User: The target is the sulfur relay protein TusC from Methylomonas koyamae.

Target sequence: MKSFLFVMRRPPHSGVGLAESLDALLTAAAFDQRVAVLWLDDGVLQLLAQQQPESLALKDTSAIFTALELYEVTELYLERESLQERGLVPEDLILPVRLVGRREINALIGGFAVAVPD

Starting antibody Fv, numbered sequentially along the heavy (HC) and light (LC) chains: VH: QVQLVQSGAEVKKPGASVKVSCKASGYNFEDYYLGWFRQAPGQGLEWIGDISPYDGVANYNEIFKGKATMTADTSTNTAYMELSSLRSEDTAVYYCSRRHFSEDETYWGQGTLVTVSS VL: DIQMTQRPDSLSASVGDRVTMSCKSSQSDPKGLLASLVTTWYQQKPGQPPKLLIYWNSKRASGVPDRFSGSGSGTDFTFTISSLQPEDIATYYCQNDYYTRRTFGQGTKVEIK

Here is the predicted structure of the unmutated complex.
Amino acid sequence: MKSFLFVMRRPPHSGVGLAESLDALLTAAAFDQRVAVLWLDDGVLQLLAQQQPESLALKDTSAIFTALELYEVTELYLERESLQERGLVPEDLILPVRLVGRREINALIGGFAVAVPD
Amino acid sequence: QVQLVQSGAEVKKPGASVKVSCKASGYNFEDYYLGWFRQAPGQGLEWIGDISPYDGVANYNEIFKGKATMTADTSTNTAYMELSSLRSEDTAVYYCSRRHFSEDETYWGQGTLVTVSS
Amino acid sequence: DIQMTQRPDSLSASVGDRVTMSCKSSQSDPKGLLASLVTTWYQQKPGQPPKLLIYWNSKRASGVPDRFSGSGSGTDFTFTISSLQPEDIATYYCQNDYYTRRTFGQGTKVEIK
Repeated sequence: MKSFLFVMRRPPHSGVGLAESLDALLTAAAFDQRVAVLWLDDGVLQLLAQQQPESLALKDTSAIFTALELYEVTELYLERESLQERGLVPEDLILPVRLVGRREINALIGGFAVAVPD
Repeated sequence: QVQLVQSGAEVKKPGASVKVSCKASGYNFEDYYLGWFRQAPGQGLEWIGDISPYDGVANYNEIFKGKATMTADTSTNTAYMELSSLRSEDTAVYYCSRRHFSEDETYWGQGTLVTVSS
Repeated sequence: DIQMTQRPDSLSASVGDRVTMSCKSSQSDPKGLLASLVTTWYQQKPGQPPKLLIYWNSKRASGVPDRFSGSGSGTDFTFTISSLQPEDIATYYCQNDYYTRRTFGQGTKVEIK
């Protein structure tokens, strides 16, 4: 059994990288692999509520949520400093994530066999 | 190996302050959050907050904001939690714990009984 | 604000019995999404600090015997002792990590008949 950490650094409108990450997530979860997600940098913006629901960013975000729900992925992490630097608070997020400090990030990533960037 | 050793029991009068210490050993103090909890006699557990020793950034349970102050001293590997304006309802055993992103609070201090009485 | 409600408040069972207790949160995902809340289970014996048993809903902590298990999703979580042992006399707490807040259930006290 391999462990996969999906690392989300890009804002919601940043092209095809998200679709590739979702394909890898679906494959790992379908083969009963340990799957976790980490949001940091501009990736935290993927977890904000949208006020214009027909935007492309909302569609990308909905695909992530559907995949997480379908495969019961519970290990959801987010870098606390990425929120602070963007003037955000945890209550702005649309998913219940575990906040981790920036100094913990290297150890978190190193605890997985494969880290998959978006 | 990992040890959290807390200061001894305290008896205080209403209106006073108390400062409980938690000395850590067996790991890199700056790399992990320290959490503080309390348990009144015959009651359940209550989370007070946590602190990052690296930068001193603390996150408080809303009901303890303004009442609890957490600090950390990296030169002595010791965390502190101070409660102000003590009332009889603050009588409890106070615990420190170490949080890791991969596991919840696995390591706990032995507890510090704080008794507030006239 | 999330509240965690445990049932039953106490129970009494014989050695070898299967013991089950529940923990229910006052609300699901705060934005109406179906993602499961994260629940942790602790054992606490009198005069001792809590001991972590189950984290991430169902993962056993290191050194925790197989007879302890957790399950559940959404707002409803279950903790099971498959074969109660004398050393399992304790109070068991569920805990939810809702963003930056940690909320404990009131506990379930387990006694031997």

All structures and binding effects here come from computed predictions, not measurements.

In the first step, what does HC E30D do?

Reply: It is computed to be unfavorable. HC Glu30 only grazes the target's Arg103, and the variant has no reliable pose. Aspartate keeps the charge but may lack the reach.

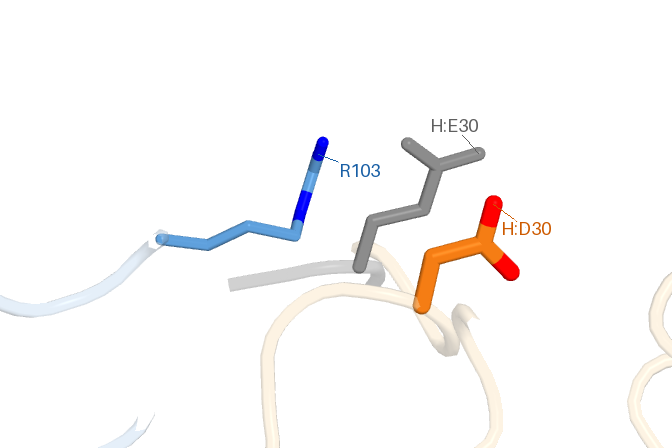
HC E30D beside Arg103, with the old side chain gray, the new one orange and target residues blue. These views use one predicted model apiece and draw its polar contacts as dashes; only those that persist from model to model count as bonds in the text.

User: What about HC F101V, HC S102G and LC K31V together?

Reply: This set is computed to be strongly unfavorable. HC Phe101 lies against the target's Tyr77, Glu104, Ala107 and Leu108, HC Ser102 brushes Tyr77, and LC Lys31 rests on Ile94. The variant cannot be placed confidently, and no single mutation can be blamed.

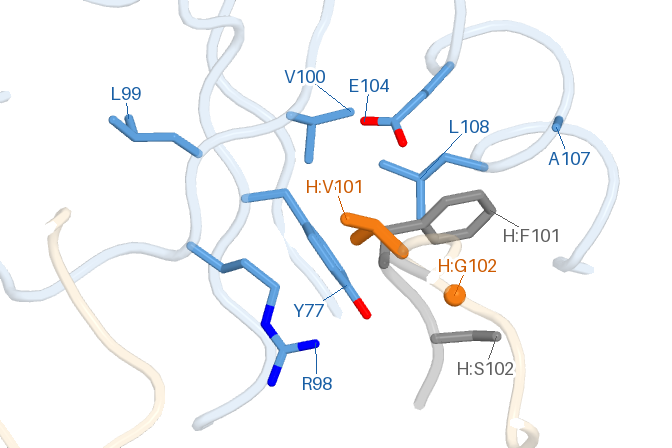
HC F101V and S102G with the target's Tyr77, Glu104, Ala107 and Leu108.

User: And LC L37R?

Reply: It too is computed to be unfavorable. LC Leu37 sits on the target's Pro96, a nonpolar surface that may suit a charged side chain poorly. The new contacts are uncertain.

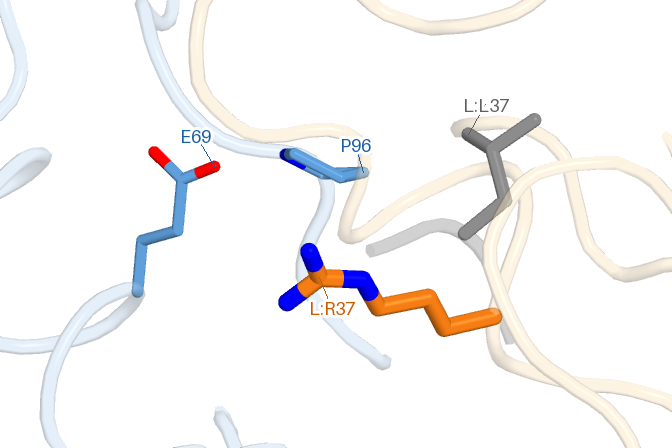
LC L37R with the target's Glu69 and Pro96.

User: How does HC E103A fare?

Reply: The change is computed to be highly unfavorable, leaving no dependable pose. HC Glu103 hardly meets the target's Arg98, so direct contact explains little. Its charge might offset the repulsion between Arg98 and HC Arg99.

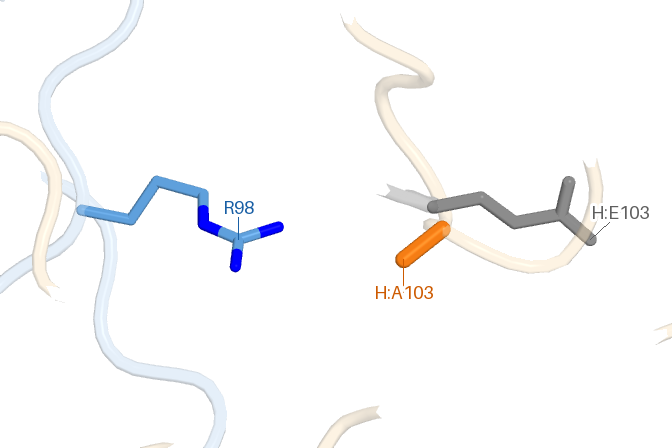
HC E103A laid onto the earlier design's pose, beside the target's Arg98.

User: What happens with LC Y99L?

Reply: That is computed to be unfavorable, so the starting design remains the parent sequence. LC Tyr99 covers the target's Pro90, Leu93, Leu95 and Pro96 and hydrogen-bonds to the Leu93 backbone. Leucine lacks both ring and hydroxyl, which may be why no clear pose emerges.

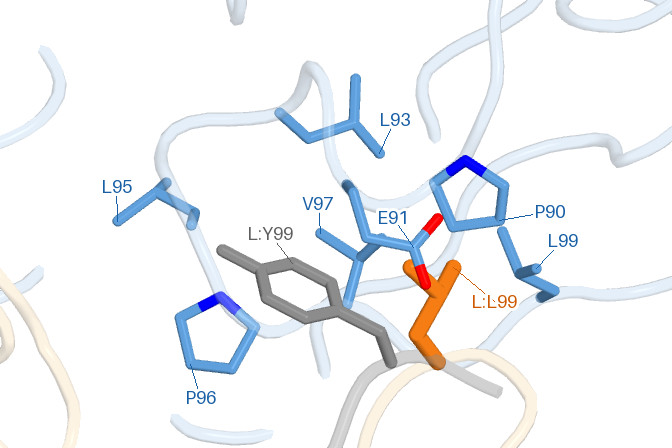
LC Y99L laid onto the earlier design's pose, with the target's Pro90, Leu93, Leu95 and Pro96.

User: And LC L33Q?

Reply: This mutation is computed to be favorable and enters the parent sequence. Leucine touches the target's Phe65 and Ile94, while glutamine keeps only Ile94. LC Lys31 gains a salt bridge to the target's Asp92 and LC Leu34 reaches Ile94, although LC Leu37 leaves Pro96. The benefit may come from the loop resettling.

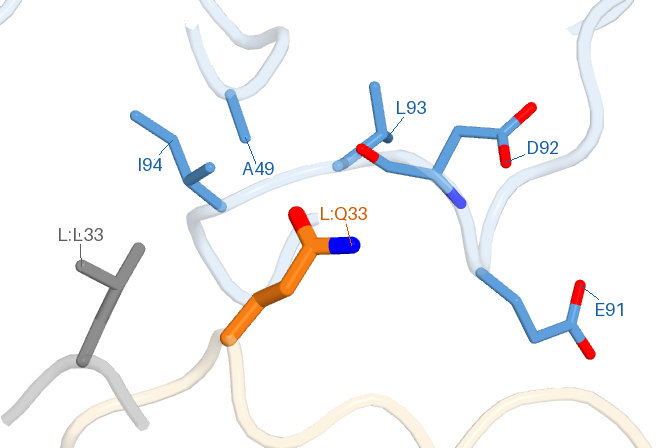
LC L33Q with the target's Asp92, Leu93 and Ile94, the old binder laid onto the new pose.

User: What does HC D31G do?

Reply: It is computed to be very unfavorable and is dropped. HC Asp31 forms a salt bridge with the target's Arg103. Glycine offers no side chain and may loosen the loop, and the resulting pose is uncertain.

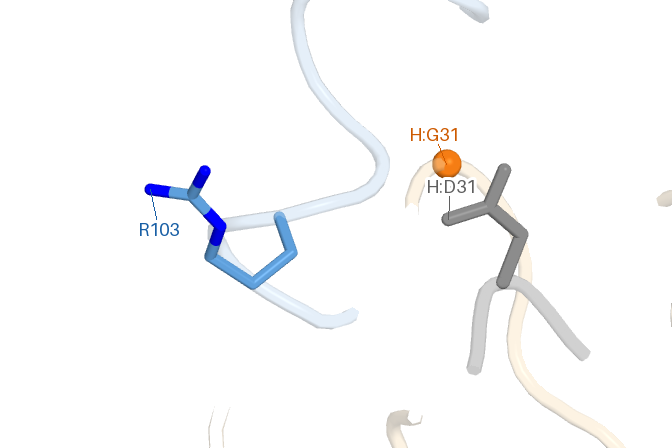
HC D31G beside the target's Arg103.

User: What about HC F101V alone?

Reply: Alone, it is computed to be favorable and is kept. In this parent sequence, phenylalanine spans the target's Tyr77, Arg98, Val100, Glu104 and Leu108. Valine settles on Ala107 and Leu108, so a compact side chain seems sufficient against that helix. HC Asp50 also gains a salt bridge to the target's Arg80. This points to HC S102G or LC K31V as the earlier problem, though the parent sequence differed.

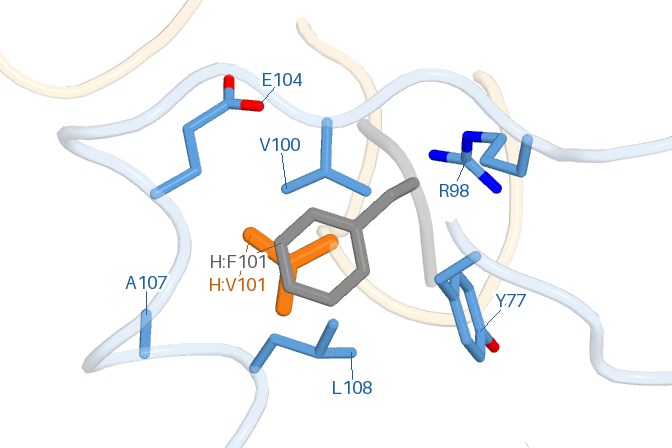
HC F101V with the target's Tyr77, Glu104, Ala107 and Leu108.

User: How about HC S52Q, LC K59R and LC R102Y?

Reply: Together they are computed to be favorable, and all carry forward. HC Gln52 just reaches the target's Glu81, Gly101 and Arg103, where serine had no steady contact. LC Arg59 preserves lysine's salt bridge to the target's Glu75 and adds packing on Arg34, despite their like charges. LC position 102 makes no lasting contact either way. The credit cannot be divided.

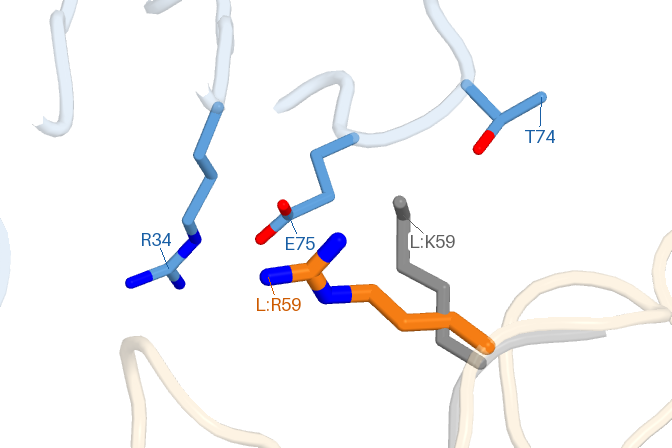
LC K59R with the target's Arg34, Thr74 and Glu75.

User: And HC Y54W, HC S102D and LC L34F?

Reply: The combination is computed to be unfavorable and is set aside. HC Trp54 lies on the target's Arg103 as tyrosine did, but HC Asp102 loses serine's Leu108 contact and backbone hydrogen bond to Tyr77. LC Phe34 trades the target's Ile94, Leu95 and Pro96 for Phe65 and Glu69. Either loss could matter.

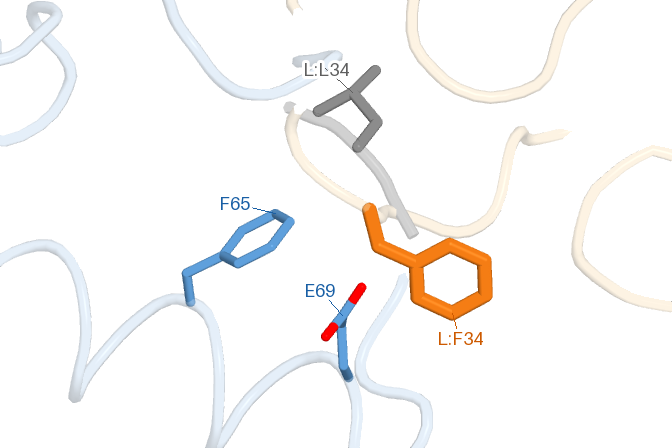
LC L34F with the target's Phe65 and Glu69, the old binder laid onto the new pose.

User: What comes of HC N28T, HC V57Y, HC V101P and LC T100G?

Reply: This step is computed to be favorable, giving a new parent sequence. HC Tyr57 lies against the target's Arg80, which valine did not reach, and aromatic rings pair well with arginine. HC Pro101 retains the target's Glu104 and Leu108, gives up Val100 and adds a backbone hydrogen bond to Arg98. LC Gly100 loses threonine's bond to the target's Leu99 backbone, and HC position 28 stays off the interface. No mutation's effect is isolated.

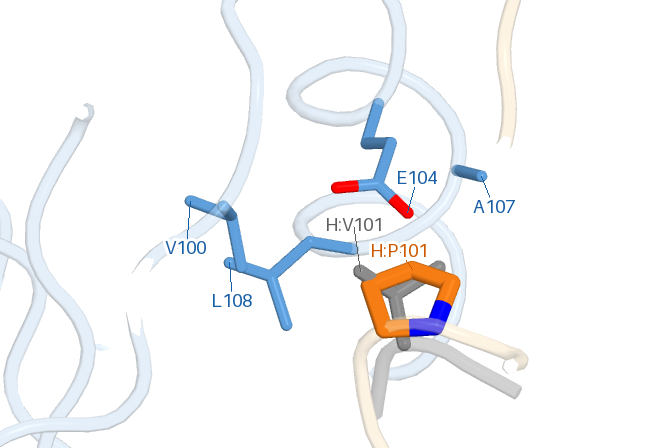
HC V101P with the target's Val100, Glu104, Ala107 and Leu108.

User: What about HC D31F, LC L34M, LC R59F and LC Y98W?

Reply: They are computed to be strongly unfavorable and are discarded. The pose shifts. Salt bridges from HC Asp31 to the target's Arg103 and from LC Arg59 to Glu75 disappear, with the phenylalanines landing elsewhere. LC Met34 moves from the target's Leu95 and Pro96 to Gln84, and LC Trp98 loses Pro96. Too many anchors may be disturbed at once.

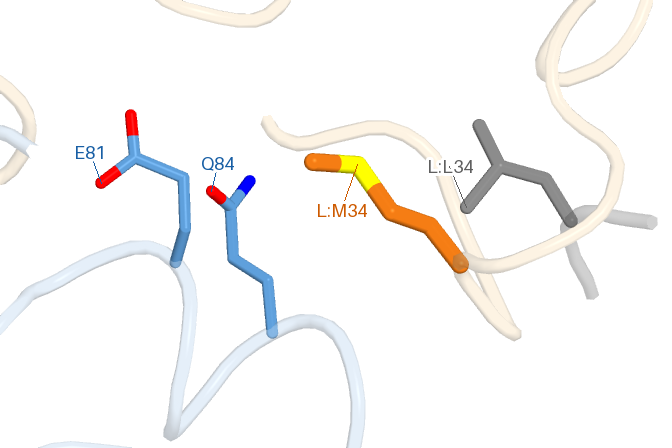
LC L34M with the target's Glu81 and Gln84, the old binder laid onto the new pose.

User: And HC Y33S, Q52H, Y57W and D104W?

Reply: These are computed to be roughly neutral, so the parent sequence stands. HC Ser33 exchanges tyrosine's packing and its bond to the target's Arg80 for hydrogen bonds to Glu104. HC His52 still hydrogen-bonds to Arg80, and HC Trp57 still lies against it. HC Trp104 replaces a salt bridge to the target's Arg98 with packing. Gains and losses may cancel.

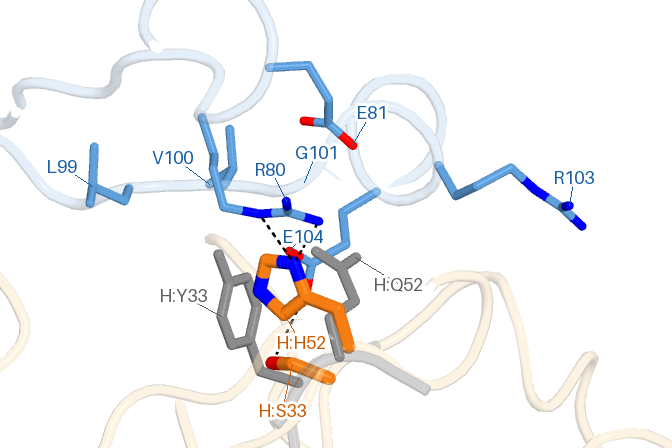
HC Q52H and Y33S with the target's Arg80, Val100 and Glu104.

User: What does HC D31P do?

Reply: It is computed to be favorable and is adopted. Proline gives up the salt bridge to the target's Arg103 but still packs against it. HC Tyr32 and HC Gln52 gain contacts with the target's Glu104, while HC Tyr33 moves its hydrogen bond from Arg80 to the Leu99 backbone. The charge is apparently dispensable. Given glycine's result, packing or loop rigidity probably matters more.

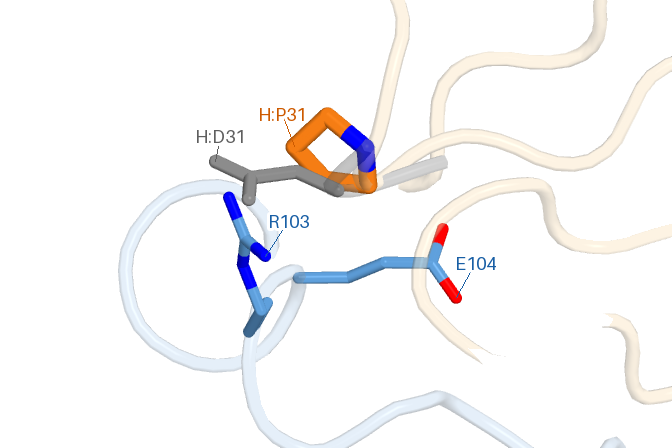
HC D31P with the target's Arg103 and Glu104.

User: Which design is best overall, and what does this target want?

Reply: The HC D31P variant is computed to be far more favorable than the start, with a confidently modelled interface.

Its sequence is: VH: QVQLVQSGAEVKKPGASVKVSCKASGYTFEPYYLGWFRQAPGQGLEWIGDIQPYDGYANYNEIFKGKATMTADTSTNTAYMELSSLRSEDTAVYYCSRRHPSEDETYWGQGTLVTVSS VL: DIQMTQRPDSLSASVGDRVTMSCKSSQSDPKGQLASLVTTWYQQKPGQPPKLLIYWNSRRASGVPDRFSGSGSGTDFTFTISSLQPEDIATYYCQNDYYGRYTFGQGTKVEIK

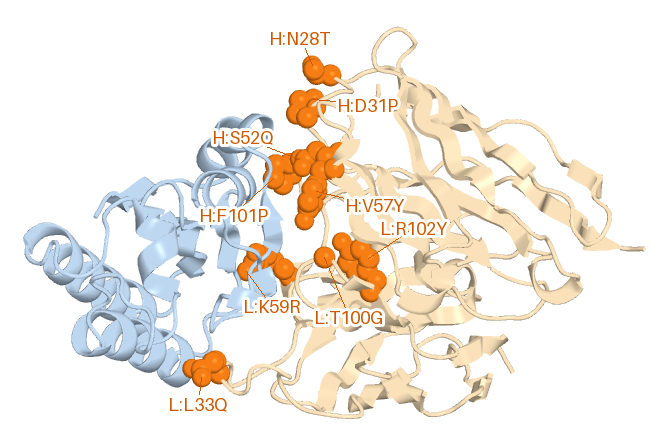
The final complex, with the target pale blue, the binder pale orange and side chains differing from the start as orange spheres.

The predictions favor compact, nonpolar residues against the target's helix: proline at HC 31 on Arg103, and valine or proline at HC 101 on Ala107 and Leu108. The target's Arg80 accepts a hydrogen-bonding side chain at HC 52 and an aromatic ring at HC 57. Around the target's Pro96, the models favor leucine at LC 34 and tyrosine at LC 99, with glutamine nearby at LC 33. Salt bridges link LC Arg59 to the target's Glu75 and LC Asp97 to Arg98.

The predictions argue against glycine at HC 31, aspartate at HC 30, alanine at HC 103, arginine at LC 37 and leucine at LC 99. Replacing HC Ser102 or LC Leu34 also looks risky, though those mutations appear only in combinations.